# Designing a helical minibinder against a RelE/ParE family toxin

How does a small protein hold a surface that mixes hydrophobic side chains with acidic ones? It has to cover the first kind while leaving the second with water or a polar partner. That is the problem at this largely helical site on a type II toxin-antitoxin system RelE/ParE family toxin from Halobacteria.

Target sequence: MPLTVSEVTLHTEYVFSDLSSSKFSDQDKEDVLDDVDELREQLTTWNRYLNQSLGTLTTDGPHTVYRRRVGDLRSYFVRDGDTLWCIGVGERKNTYDRDLDKIIKRADTL

Starting binder, 70 residues: MKGFAEYFEEYREISSALKSGRLSRREAKEELRKLIAEMKETRKNPKATKLSRRVMKLLIKAAREKIESI

Computed backbone of the complex, before any changes:
């Protein structure tokens, strides 16, 4: 199903918890924030762009998890109603399975 | 001057104190308002980095939303 939302937003507590790890540089933090801003800016004009820019991860549960590459990082998104939430960040070198348990638990709290 | 990690930790401690009952809802709102005011002043400091200003803006928004939700 095509993804259609009216907002893109960053979950401050979850994303800041990930980004507070010493393994992420200041540039990594800026890149993640810039990426969310770019998606938000593109959303108002091009819902097609949003759907082409996100990769979809299959899960066993009710959540569809979307992901994007951000340099050496991976950002994760879930939809809640009309809002697409950036809900986590991991190192791109990690397997999706390693990150997905965290993301699904977070999505359950929305 | 405080940065991202210090302000985020203060935010988390206020939330934890509210959950434990160490702070009432009114006291937690007051503490969040003080935190917001301090971050606003730090964002004006010419020594603050671009990243520091951005993360404080987001944390201010989160703190305002927290005040409205409790």
């Amino acid at each position: 199903m095509p993804l259609t939302v009216s907002e893109v937003t960053l979950h401050t507590e979850y994303v800041f918890s990930d980004l507070s790890s010493s393994k992420f540089s200041d540039q990594d933090k800026e890149d993640v924030l810039d990426d969310v801003d770019e998606l938000r800016e593109q959303l108002t004009t091009w819902n097609r762009y949003l759907n082409q820019s996100l990769g979809t991860l299959t899960t066993d549960g009710p959540h569809t998890v979307y992901r994007r590459r951000v340099g050496d990082l991976r950002s994760y998104f879930v939809r809640d109603g009309d809002t697409l939430w950036c809900i986590g960040v991991g190192e791109r070198k990690n397997t999706y399975d390693r990150d997905l348990d965290k993301i699904i638990k977070r999505a359950d709290t929305l | 001057m405080k940065g991202f990690a210090e302000y985020f930790e203060e935010y988390r401690e206020i939330s934890s104190a509210l959950k434990s009952g160490r702070l009432s809802r009114r006291e937690a709102k007051e503490e969040l308002r003080k935190l917001i005011a301090e971050m606003k002043e730090t964002r004006k400091n010419p020594k603050a980095t671009k990243l520091s200003r951005r993360v404080m803006k987001l944390l201010i928004k989160a703190a305002r939303e927290k005040i409205e939700s409790i």

All structures and binding effects here are model predictions, and experiments might show otherwise.

The binder faces the target with helices 1 and 3. Each trial edits the reference, the best design so far, which at first is the starting binder.

## Trial 1: F8W and L51K

Binder Phe8 lies against target Glu13, Phe16 and Ser17, and binder Leu51 against target Asp26, Lys29 and Glu30. The edits yield a binder predicted to grip less firmly than the reference. It has no reliable placement, so its contacts are unknown. Tryptophan may be too bulky, or lysine a poor substitute for leucine's nonpolar surface.

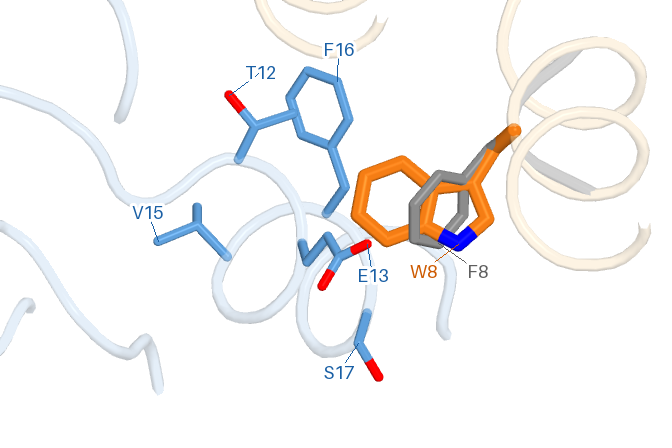
F8W overlaid on the reference pose near target Glu13, Phe16 and Ser17, with the old side chain gray, the new one orange and target residues blue. Only one of the repeated predictions is pictured each time, with dashes for its possible hydrogen bonds; a bond that most other predictions lack is treated as absent in the text.

## Trial 2: S16E and R25K

Binder Ser16 (helix 1) and Arg25 (helix 2) have no stable contact with the target. With these edits, the modelled complex is about as tight as before, and the reference stays. Neither new residue engages the target, and the loss of binder Phe8's contact with target Glu13 seems to cost little.

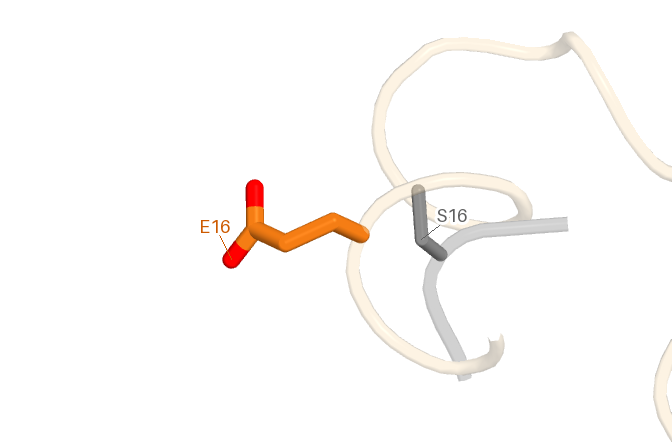
S16E, with no target residue near enough to draw.

## Trial 3: Y11K, L51V and R54G

Binder Tyr11 hydrogen-bonds to target Glu13, and Leu51 covers target Asp26, Lys29 and Glu30. Binder Arg54 forms salt bridges with target Asp34 and Asp37 and a hydrogen bond to the target's Leu33 backbone. The prediction flags a large affinity loss, with no trustworthy pose. Glycine removes a well-matched positive charge and tends to destabilize helices, though all three edits may contribute.

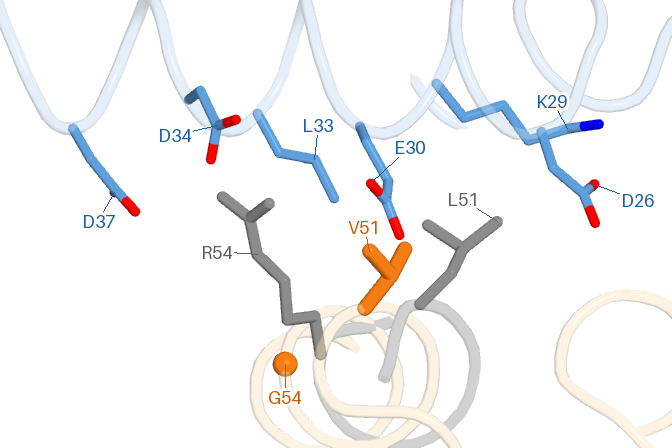
L51V and R54G overlaid on the reference pose near target Glu30, Leu33, Asp34 and Asp37.

## Trial 4: F4H, V55W and A62I

Binder Phe4 and Val55 both touch target Phe16, Phe4 also reaches target Lys29, and binder Ala62 meets target Thr12. The variant is expected to hold the target less firmly, and its position is uncertain. Histidine is more polar than phenylalanine, while the two larger side chains may crowd the interface.

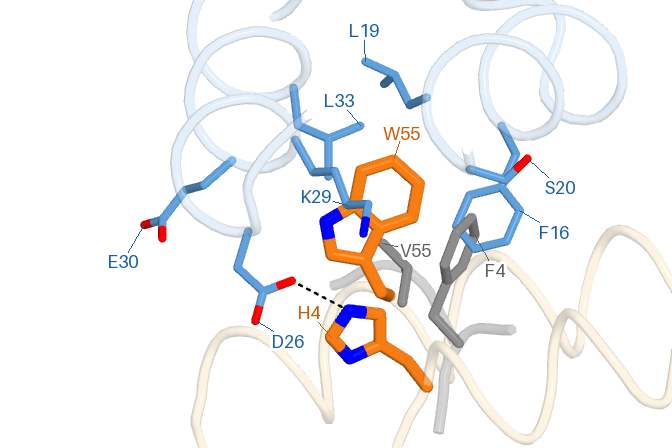
V55W and F4H near target Phe16, Leu19 and Lys29.

## Trial 5: L51Y, R54Y and A62Q

In helix 3, Leu51 adjoins target Glu30, Arg54 pairs with the target's aspartates, and Ala62 rests on target Thr12. When these edits are introduced, the computed complex is far weaker. No dependable arrangement emerges. Tyrosine cannot replace arginine's salt bridges, and the added bulk at 51 and 62 may compound the problem.

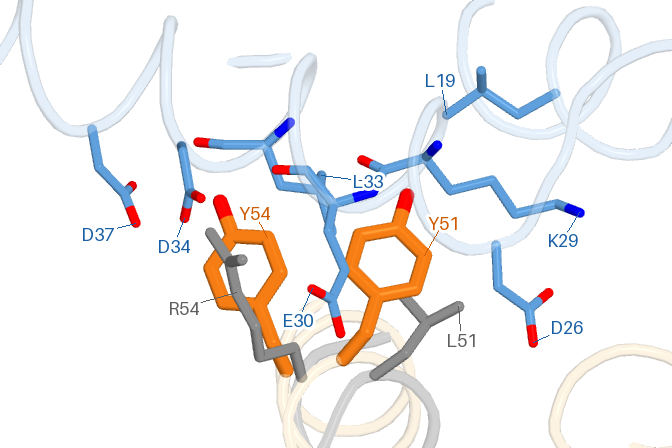
L51Y and R54Y overlaid on the reference pose near target Glu30, Asp34 and Asp37.

## Trial 6: K29R and E68A

Binder Lys29 (helix 2) and Glu68 (helix 3) lie outside the interface. The model flags an affinity gain, and this variant becomes the reference. The new residues also stay clear of the target, so contacts do not explain it. Alanine may stabilize the helix, or one less negative charge may suit this acidic site.

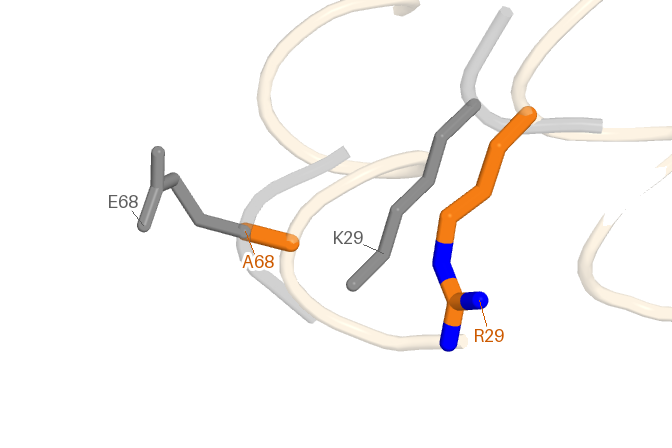
K29R and E68A, with no target residue in drawing range.

## Trial 7: A28V, K61E and K66Y

Binder Ala28 and Lys61 make no lasting target contact, while Lys66 grazes target Glu13. These edits yield a binder with a weaker predicted grip. None of the replacements holds a contact. Reversing the charge at 61 could be unfavorable opposite an acidic surface, and valine suits a helix less well than alanine.

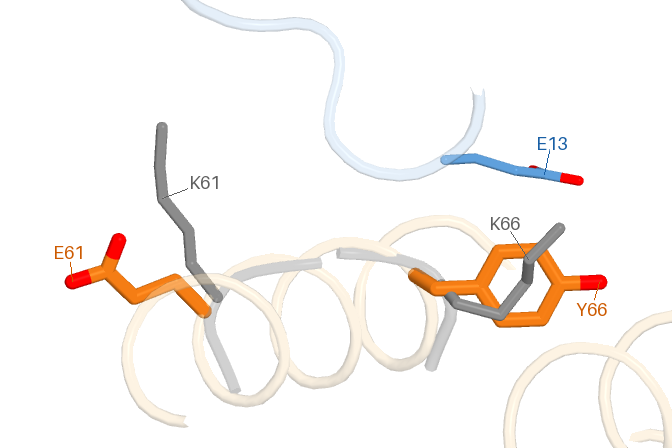
K66Y and K61E, shown with target Glu13.

## Trial 8: L51F, L58Q and L59E

Binder Leu51 sits against target Asp26, Lys29 and Glu30, Leu58 covers target Phe16 and Leu33, and Leu59 brushes target Thr12 and Phe16. With all three replaced, the modelled complex is much weaker and has no convincing pose. Polar residues at 58 and 59 probably spoil the cover for a hydrophobic patch, although Phe51 may share responsibility.

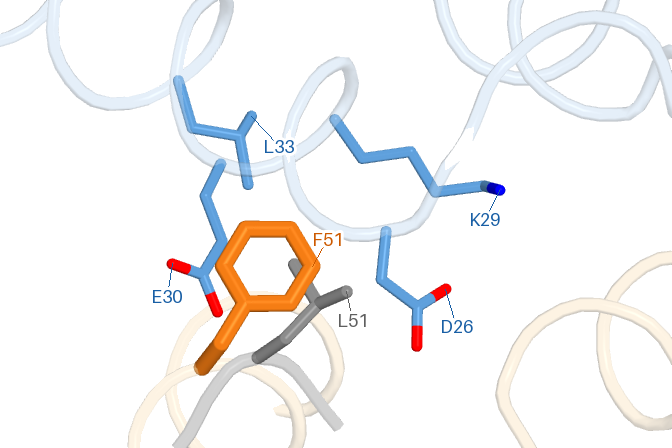
L51F overlaid on the reference pose beside target Asp26, Lys29, Glu30 and Leu33.

## Trial 9: A63T and K66L

In helix 3, Ala63 has no regular target partner and Lys66 only skims target Glu13. The pair is flagged for a predicted affinity gain and joins the reference. Neither new residue steadily touches the target, but contacts shift elsewhere. Binder Phe4 gains target Leu19, binder Lys50 gains target Glu30, and binder Tyr11 trades packing against target Glu13 for Thr12. The edits may subtly reseat the helices.

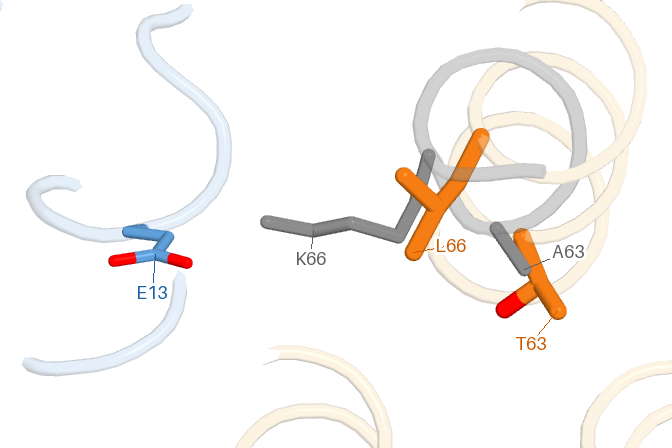
K66L and A63T, shown with target Glu13.

## Trial 10: F4Y and L58F

Binder Phe4 now touches target Phe16, Leu19 and Ser20, while Leu58 lies across target Phe16 and Leu33. The resulting binder is predicted to grip far less firmly, and cannot be placed reliably. Both changes look conservative, but a snug site may have no room for an extra hydroxyl or a rigid ring.

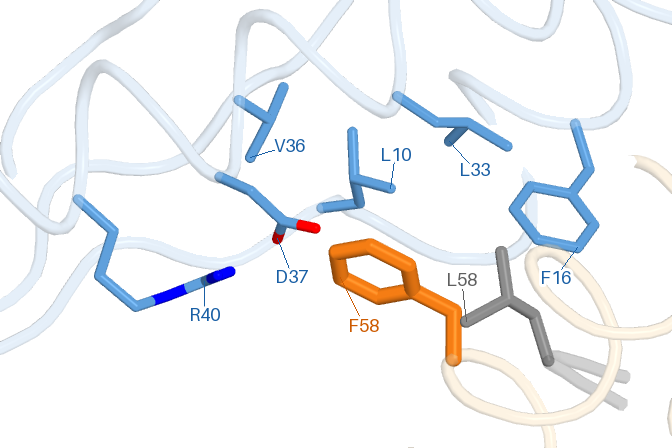
L58F near target Leu10, Phe16, Leu33 and Val36.

## Trial 11: F4Q, F8E and L51K

Binder Phe4 and Phe8 flank target Phe16, and Leu51 both leans on target Glu30 and forms a backbone hydrogen bond with it. When the edits go in, the computed complex is far weaker, with an unresolved pose. Much of the nonpolar binding face is gone, and binder Glu8 would probably repel target Glu13.

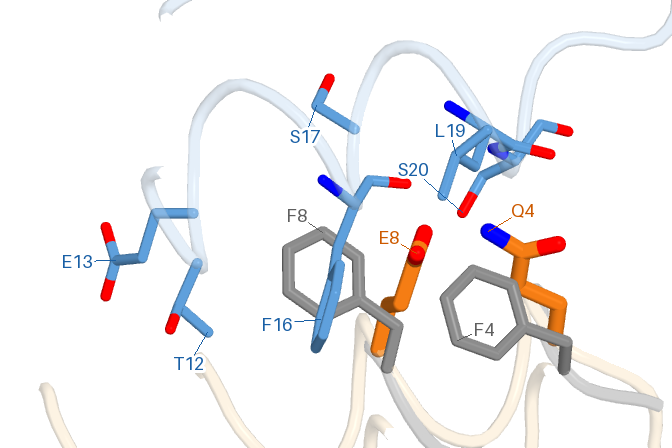
F8E and F4Q overlaid on the reference pose near target Glu13, Phe16, Leu19 and Ser20.

## Trial 12: M1F, S16A and S52N

Binder Met1 (terminal loop), Ser16 (helix 1) and Ser52 (helix 3) have no persistent target contacts. The prediction flags a large affinity gain, and all three edits carry forward. Their side chains remain off the interface. Binder Ala5 now meets target Ser20, while binder Phe4 and Ala62 lose contact with target Phe16. An indirect effect on helix stability or positioning is plausible, but no single edit can be credited.

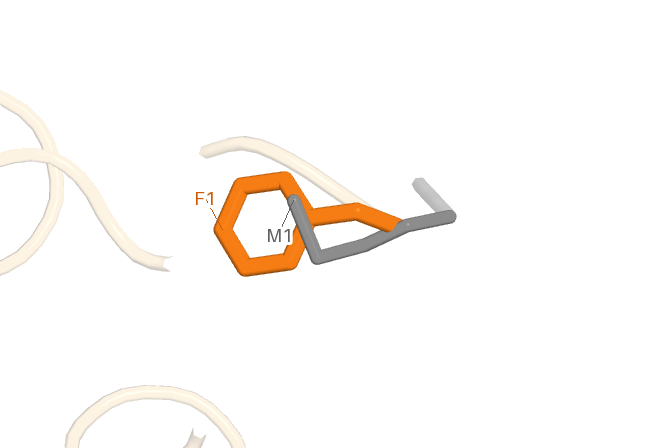
M1F, with no target residue close enough to show.

## Trial 13: N52S and T63A

Binder Asn52 and Thr63, neither in steady contact with the target, revert to their starting identities. This yields a binder expected to grip far less firmly. The restored residues make no stable contacts either, but binder Ala5 leaves target Ser20 and Phe4 returns to target Phe16. That partly undoes the previous shift, suggesting that at least one of these positions helps set the binding geometry.

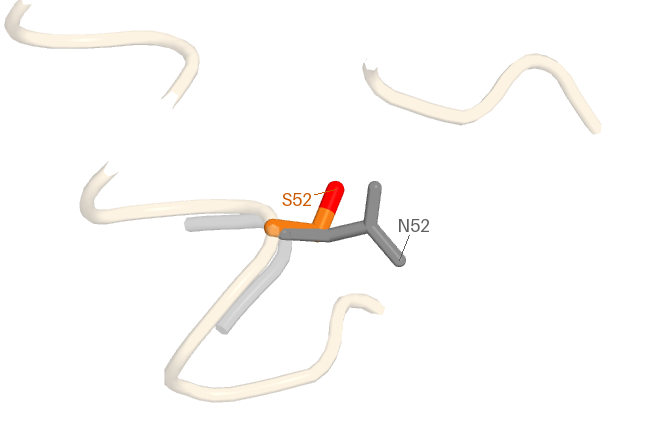
N52S, with no target residue nearby to draw.

## Trial 14: F4P, A5G and V55E

Binder Phe4 touches target Leu19 and Ser20, Ala5 touches target Ser20, and Val55 lightly contacts target Phe16, Leu19 and Leu33. With these edits, the modelled complex is much weaker. Pro4 and Gly5 disengage, and Glu55 lies against target Phe16. Binder Tyr11 loses target Thr12, and target Glu30 loses its Lys50 contact and Leu51 hydrogen bond. Proline and glycine may fray helix 1, while glutamate brings charge to a nonpolar patch.

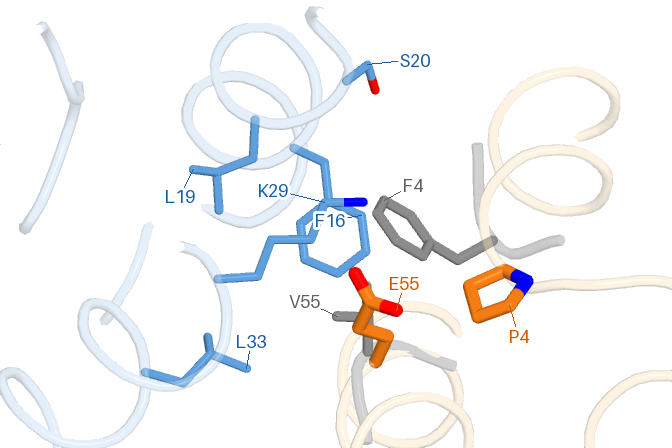
V55E and F4P near target Phe16, Leu19, Ser20 and Leu33.

## Trial 15: E10D and S15E

In helix 1, Glu10 has no stable target contact and Ser15 just reaches target Glu13. The model flags little change in affinity, so the reference stands. Asp10 remains unengaged, while binder Glu15 sits near the like charge of target Glu13. Water may screen that repulsion at the interface edge.

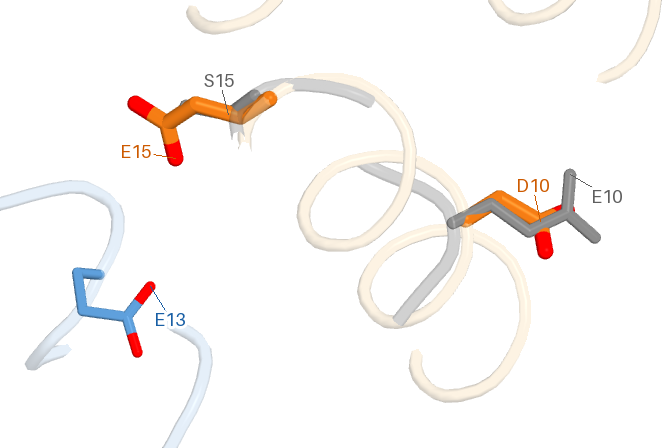
S15E and E10D, shown with target Glu13.

## Trial 16: F4Y, L51I and L58F

Binder Phe4 meets target Leu19 and Ser20, Leu51 meets target Asp26, Lys29 and Glu30, and Leu58 meets target Phe16 and Leu33. The edits give a far weaker predicted grip and no credible pose. F4Y and L58F fare similarly in trial 10, so they may suffice here, leaving isoleucine's effect unknown.

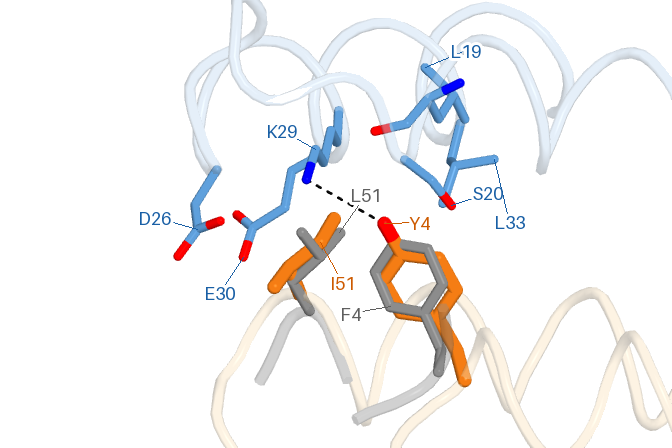
L51I and F4Y near target Leu19, Ser20, Lys29 and Glu30.

## Trial 17: I60E and T63I

Binder Ile60 and Thr63 sit in helix 3 without engaging the target. When both change, the computed complex is far weaker. The replacements make no steady contacts, and binder Ala5 again loses target Ser20. That alone hardly explains the drop; the edits may disturb packing within the binder.

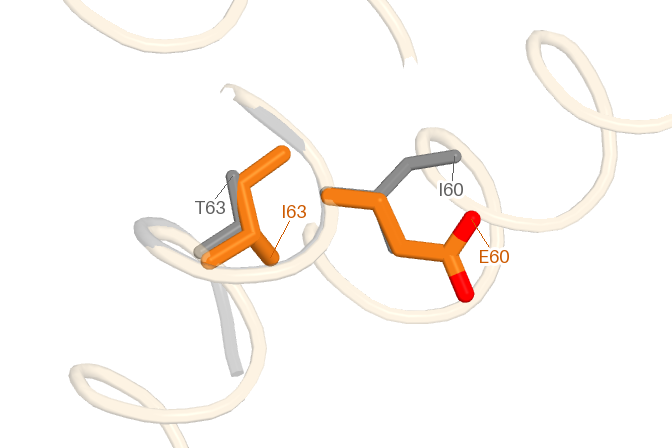
I60E and T63I, with no target residue within drawing distance.

## Trial 18: F4H, N52S and K61N

Binder Phe4 rests on target Leu19 and Ser20, whereas Asn52 and Lys61 have no lasting target partners. The prediction flags a large affinity loss, and the pose is uncertain. F4H and N52S each appear in earlier weakened variants, but neither is tested alone, and the lost charge at 61 may matter too.

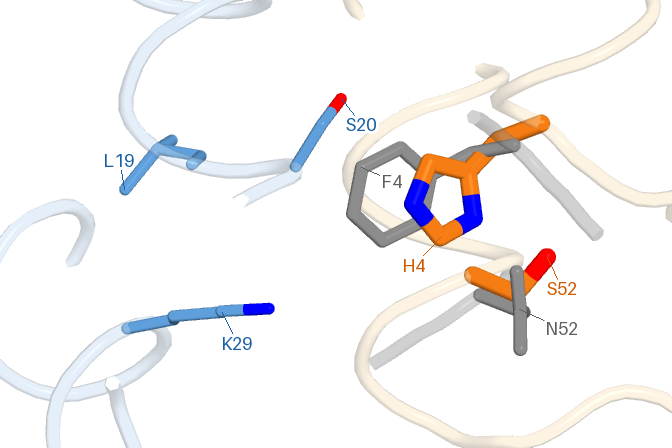
F4H and N52S near target Leu19, Ser20 and Lys29.

## The resulting design

The best design comes from trial 12 and carries M1F, S16A, K29R, S52N, A63T, K66L and E68A. It has a confidently modelled interface and is predicted to bind far better than the start, although none of these residues steadily touches the target.

Final binder: FKGFAEYFEEYREISAALKSGRLSRREAREELRKLIAEMKETRKNPKATKLNRRVMKLLIKATRELIASI

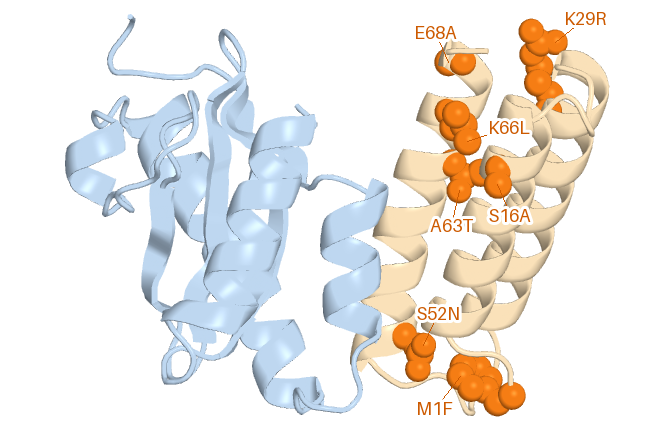
The final complex, with the target pale blue, the binder pale orange and side chains that differ from the start as orange spheres.

## What this target wants

The predictions favor a closely fitted nonpolar face. Binder Phe8, Leu58 and Leu59 surround target Phe16, with Leu58 also covering target Leu33. Binder Phe4 lies on target Leu19 and Ser20, small Ala5 on Ser20, and Tyr11 and Ala62 on target Thr12.

Along the acidic helix, they favor leucine at binder position 51, against target Asp26, Lys29 and Glu30, and positive charge beside it. Binder Lys50 touches target Glu30, and Arg54 forms salt bridges with target Glu30, Asp34 and Asp37.

They argue against polar or bulkier replacements at 4, 8, 51, 55 and 58, against losing Arg54, and against helix breakers in the binding face. Since edits come in groups, these individual preferences remain inferences. The predicted gains arise outside the direct contacts, and they favor keeping Asn52 and Thr63 together while leaving the contact residues intact.